# Designing a minibinder for EthD

The target is the ethyl tert-butyl ether degradation protein EthD.

Target sequence: MIKMTLLIVRKAGTSFDEFKDYWVNKHLPIVQAVPEVAQYSRRYVQQYNTRSSPDHTPAAQFDGIAEAWFDSLEDALALVNSDNWINIIKKDDLNFLDVARTQMMLSEEKTFD

Starting binder: MRRRRRPLTAADEALLAELREELEEFLDEDQVAIIIDILAKQGGAIPQYARYVRRWVRMARRQRRR

All structures and outcomes here are computed predictions, untested by experiment.

## Q31W/W56E

Q: In the starting design, binder Q31 rests on target K26, while binder W56 hydrogen-bonds to the target's V24 backbone and covers N25, L28 and P29. What is the expected outcome of Q31W/W56E?

A: Probably much weaker binding than the parent, meaning the best design so far. No reliable complex emerges. Losing the broad W56 ring is a plausible cause, though bulk at 31 may also hurt.

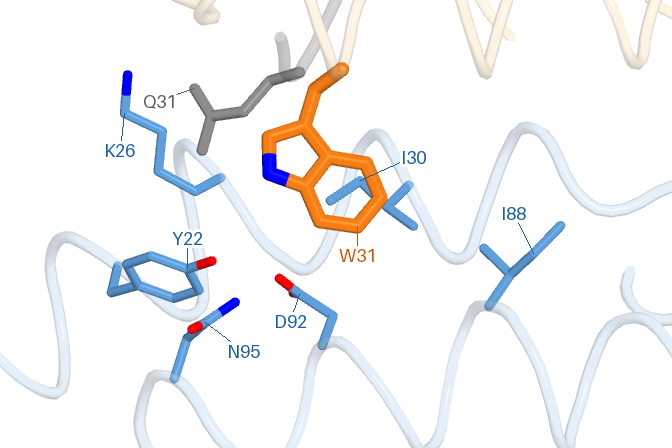
Q31W near target Y22, K26 and I30, with the old side chain gray, the new one orange and target residues blue. Throughout, dashed lines are the polar contacts of just the one model drawn; the text counts only contacts that most of the models share.

## Q31L/I35L

Q: Binder Q31 touches target K26, and binder I35 lies against target P29, I30 and A33. Would Q31L/I35L be preferred over the parent?

A: No, the parent is predicted to bind far better. The mutant's placement is uncertain, so contacts cannot show which swap is responsible.

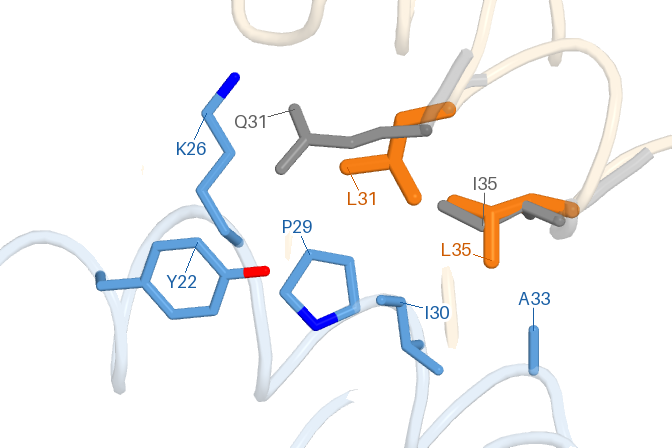
Q31L/I35L with target Y22, K26, P29, I30 and A33.

## I35V

Q: Binder I35, on helix 2, spans target P29, I30 and A33. Where does I35V land relative to the parent?

A: Below it in predicted binding. Valine, one carbon smaller, reaches only target I30, suggesting that this nonpolar patch needs isoleucine's full length.

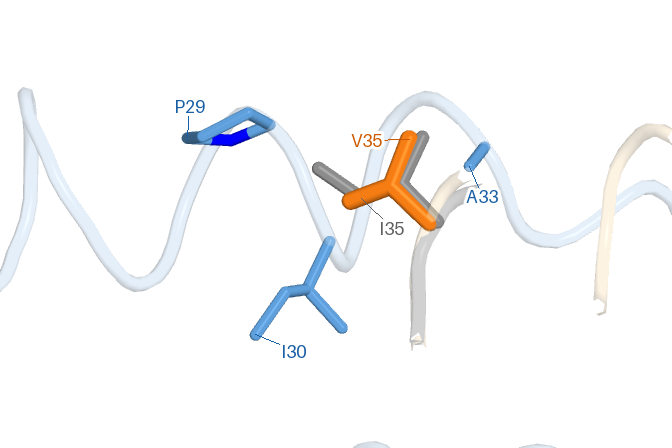
I35V beside target P29, I30 and A33.

## R4P/M59Y

Q: Binder R4, in a loop, has no lasting target contact, and binder M59, on helix 3, grazes target V24 and L28. What's the likely effect of R4P/M59Y?

A: Likely a gain in binding, and both swaps enter the parent. Binder P4 makes no stable contact either, while Y59 settles onto target V24. The ring may cover that valine better, although neither swap is tested alone.

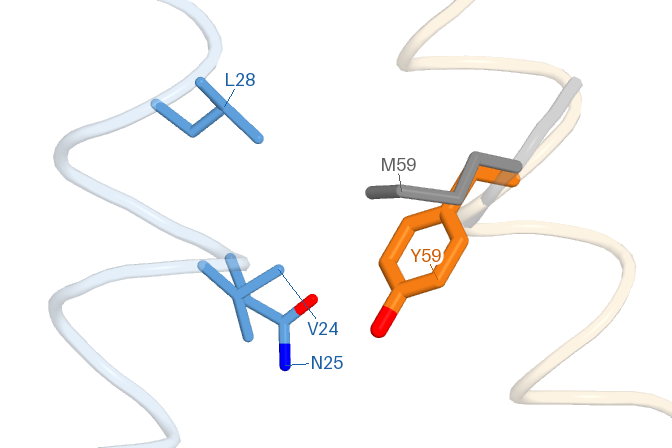
M59Y with target V24, N25 and L28.

## Q42M

Q: Binder Q42, on helix 2, leans on target P35. Does Q42M favour or disfavour binding?

A: It disfavours predicted binding. Methionine meets the same proline, so the contacts leave the loss unexplained.

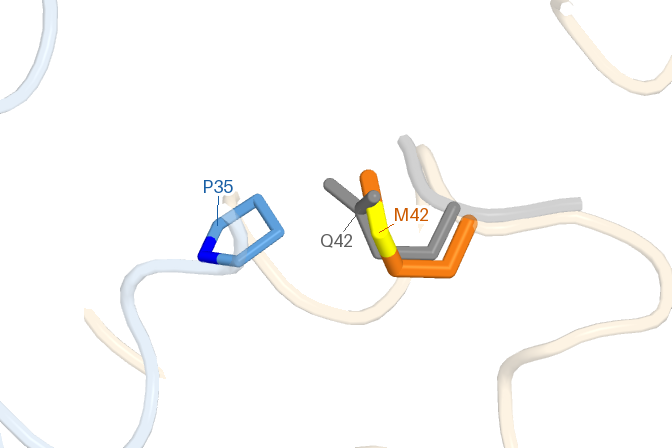
Q42M next to target P35.

## W56V/Y59R

Q: Binder W56 hydrogen-bonds to the target's V24 backbone and lies across N25, L28 and P29, while binder Y59 touches target V24. What outcome is expected from W56V/Y59R?

A: Probably greatly diminished binding. Binder V56 touches target L28, P29 and Q32 but loses the hydrogen bond, and R59 finds no steady partner. Binder V53 gains target Q32, while binder L27 and Q31 release target P29 and K26, respectively. The aromatic pair may hold helix 3 in position.

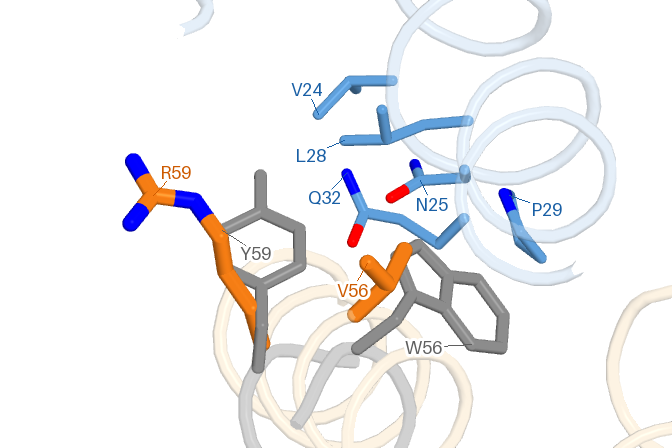
W56V/Y59R with target V24, N25, L28, P29 and Q32.

## I34L/I38M

Q: On helix 2, binder I34 brushes target I30 and I88, and binder I38 sits against target A33, V34 and I88. Would I34L/I38M be preferred over the parent?

A: No, the parent is expected to bind better. Binder L34 engages target I30 and I88 more fully, and M38 keeps the old partners. Contacts alone do not explain this; the more flexible side chains may cost more to hold still.

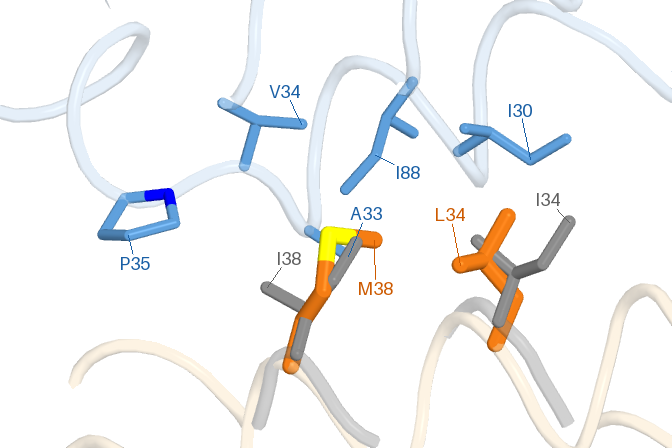
I34L/I38M among target I30, A33, V34, P35 and I88.

## L27F/Y59L

Q: Binder L27, in a loop, rests on target K26 and P29, and binder Y59 on target V24. Where does L27F/Y59L land relative to the parent?

A: Far below it in predicted binding, with no dependable bound arrangement. Phenylalanine may crowd the loop, or leucine may replace the tyrosine ring poorly.

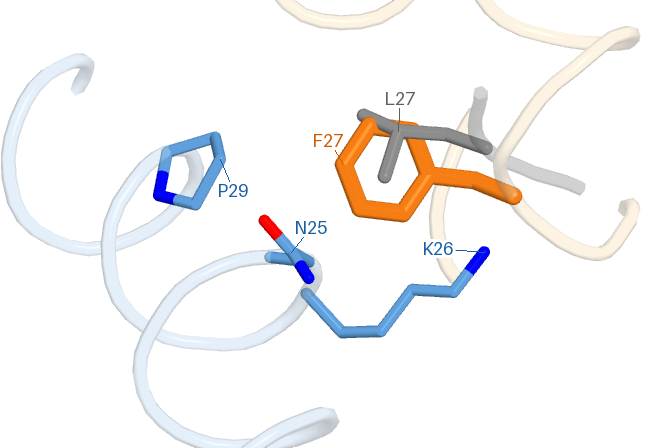
L27F near target N25, K26 and P29.

## I35F/R55L

Q: Binder I35 contacts target P29, I30 and A33, while binder R55, on helix 3, skims target Q32. What's the likely effect of I35F/R55L?

A: Likely a large loss in binding. The mutant cannot be placed reliably. A ring may be too bulky at 35, though R55L could contribute.

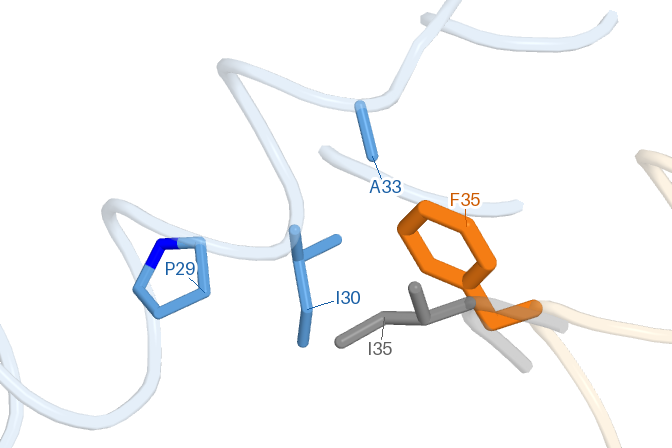
I35F with target P29, I30 and A33.

## Q31H

Q: Binder Q31, on helix 2, lies against target K26. Does Q31H favour or disfavour binding?

A: It favours predicted binding and joins the parent. Histidine keeps target K26, adds packing against Y22 and I30, and hydrogen-bonds to Y22. Binder I34 also closes onto target I30. A compact polar ring seems to suit a site offering both nonpolar surface and a hydrogen-bond partner.

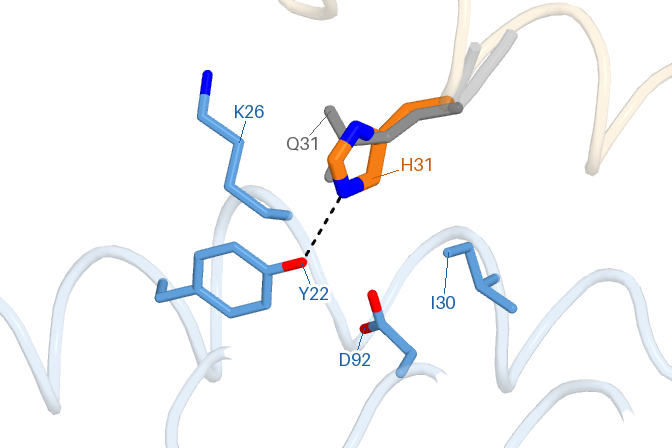
Q31H with target Y22, K26, I30 and D92.

## L27V/Y49R

Q: Binder L27 touches target K26 and P29, and binder Y49, on helix 3, covers target P35. What is the expected outcome of L27V/Y49R?

A: Probably much weaker binding. Binder R49 retains target P35, but binder V27 only grazes target N25, and the backbone hydrogen bond from binder F26 to target K26 disappears. A poorly seated loop could explain this, though Y49R may share the blame.

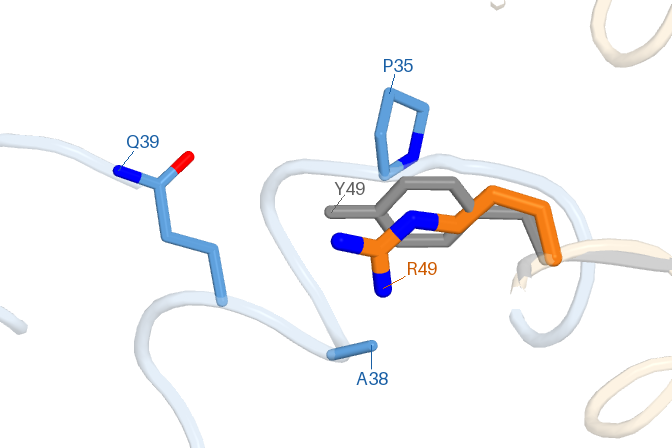
Y49R near target P35, A38 and Q39.

## L27I/L39F

Q: Binder L27 meets target K26 and P29, and binder L39, on helix 2, meets target A33. Would L27I/L39F be preferred over the parent?

A: No, the parent's computed binding is far better. Binder I27 keeps only target P29, while F39 stays on target A33. Binder F26 loses its hydrogen bond to target K26, and binder H31 leaves target I30.

A new salt bridge from binder D28 to target K26 and contact between binder Y52 and target Q32 apparently cannot compensate. Branching nearer the backbone at 27, or bulk at 39, may shift the fit.

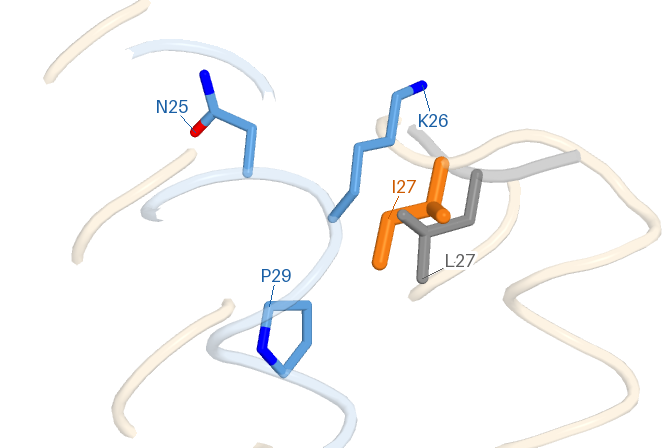
L27I beside target N25, K26 and P29.

## I38V/Y59A

Q: Binder I38 nestles against target A33, V34 and I88, and binder Y59 against target V24. Where does I38V/Y59A land relative to the parent?

A: Far below it in modelled binding. Binder V38 merely skims its old partners and target P35, and A59 has no lasting contact. Both smaller side chains probably bury less nonpolar surface.

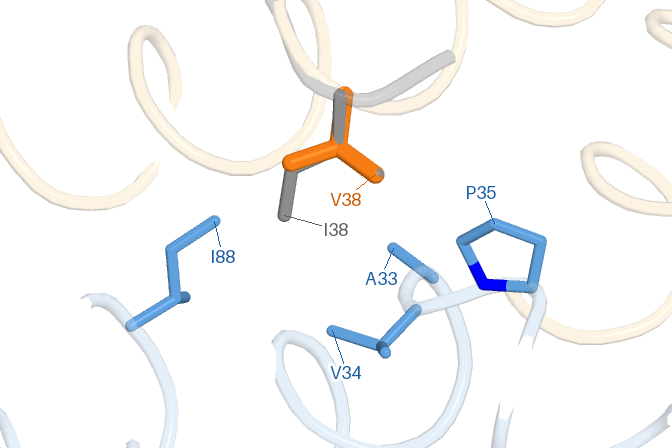
I38V with target A33, V34, P35 and I88.

## Q42M with H31 present

Q: Binder Q42 still rests on target P35. What's the likely effect of Q42M in the present parent?

A: Likely a loss in binding again, with that contact retained. Glutamine's polar end may suit the surroundings better, but the contacts give no direct reason.

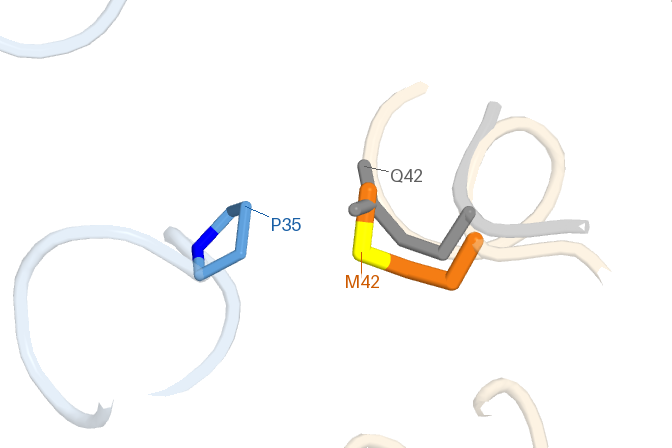
Q42M beside target P35.

## Q42S/Y49H

Q: Binder Q42 and Y49 both lie against target P35. Does Q42S/Y49H favour or disfavour binding?

A: It is predicted to disfavour binding. Histidine keeps the contact, but serine hardly reaches it. The smaller pair probably covers the proline less well.

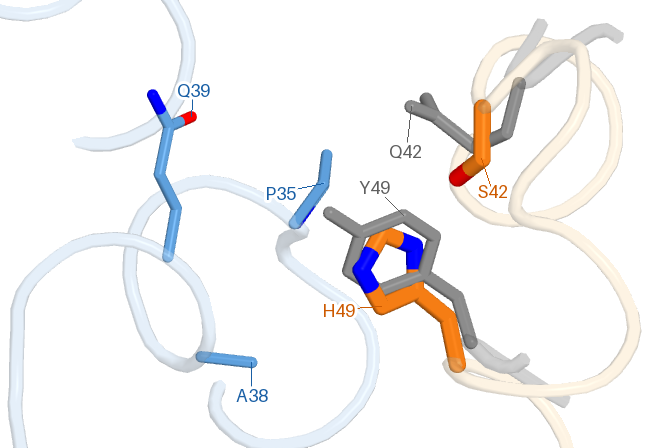
Q42S/Y49H with target P35, A38 and Q39.

## I46A/V57I

Q: Binder I46 and V57, on helix 3, have no stable target contacts. What outcome is expected from I46A/V57I?

A: Probably improved binding, and both swaps carry forward. Neither new residue engages the target steadily, but binder Y52 gains target Q32. The effect may be indirect, perhaps through how helix 3 sits.

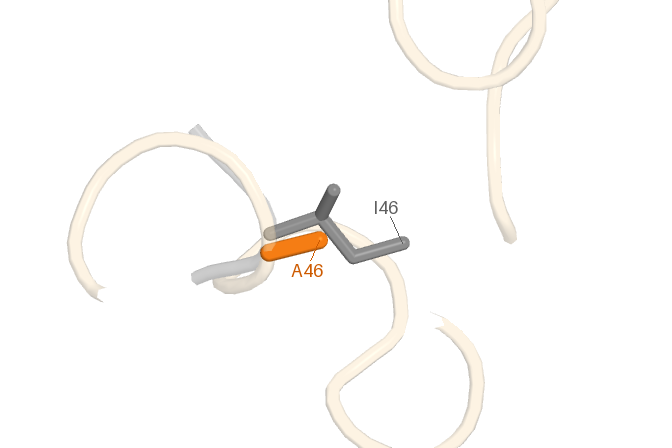
I46A, with no target residue near enough to draw.

## L27S/Y59V

Q: Binder L27 lies on target K26 and P29, and binder Y59 on target V24. Would L27S/Y59V be preferred over the parent?

A: No, the parent is predicted to bind much better. Binder S27 just brushes target N25 and K26, and V59 holds no contact. Both side chains seem too short for their sites.

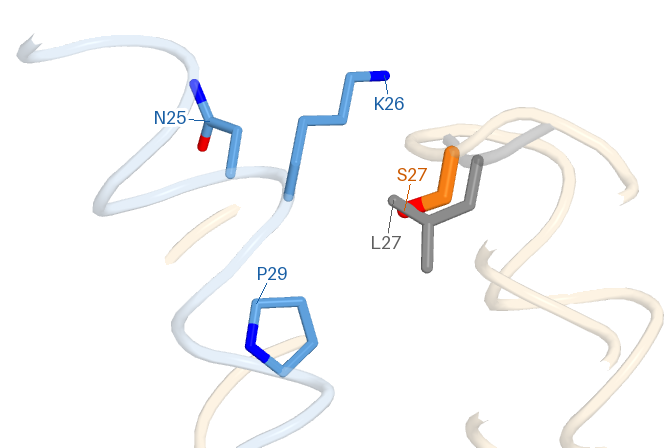
L27S near target N25, K26 and P29.

## L27F/Q42L

Q: Binder L27 contacts target K26 and P29, and binder Q42 contacts target P35. Where does L27F/Q42L land relative to the parent?

A: Far below it in predicted binding, without a trustworthy complex. Both mutants carrying L27F behave this way, suggesting that the ring fits poorly, although each includes another swap.

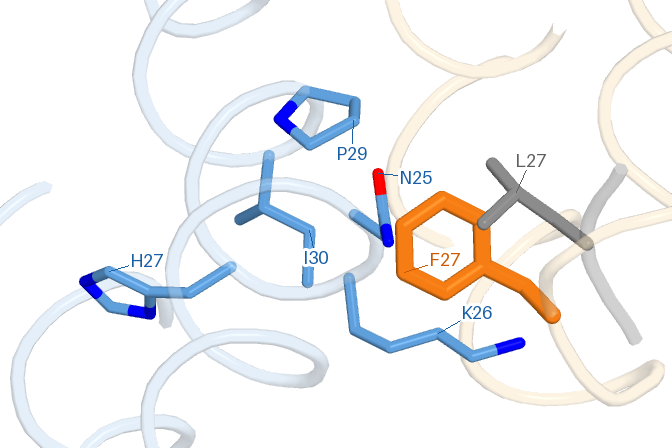
L27F with target N25, K26, H27, P29 and I30.

## The final design

The best design carries R4P/Q31H/I46A/V57I/M59Y. It has a confidently modelled interface and is predicted to bind far better than the starting binder.

Final sequence: MRRPRRPLTAADEALLAELREELEEFLDEDHVAIIIDILAKQGGAAPQYARYVRRWIRYARRQRRR

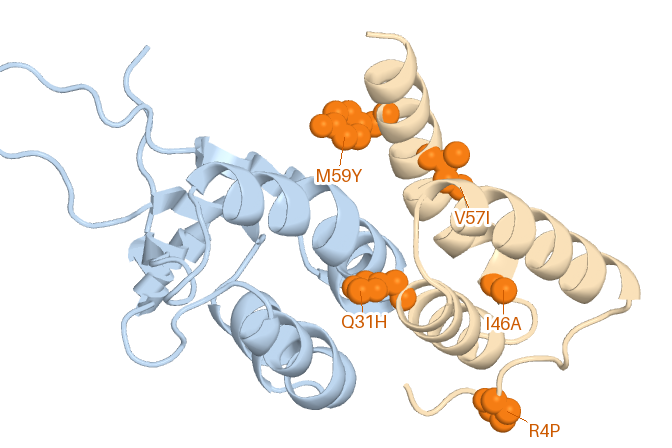
The final complex, with the target pale blue, the binder pale orange and side chains changed from the start as orange spheres.

## What EthD wants from a binder

The predictions favour close nonpolar packing around target P29, I30, A33, V34 and I88, supplied by binder I34, I35, I38 and L39. Beside this core, they favour leucine at binder 27 against target K26 and P29, and histidine at binder 31 to hydrogen-bond with target Y22.

On helix 3 they favour aromatic rings: binder W56 for broad packing and its bond to the target backbone, Y59 on target V24, and Y49 and Y52 around target Q32, P35 and A38. At binder 42, glutamine is preferred to methionine.

The predictions argue against valine at binder 35 and, on the less direct evidence of paired swaps, against replacing L27 or W56, enlarging I35, or shrinking I38 and Y59. Side-chain shape appears to matter more than added hydrophobicity.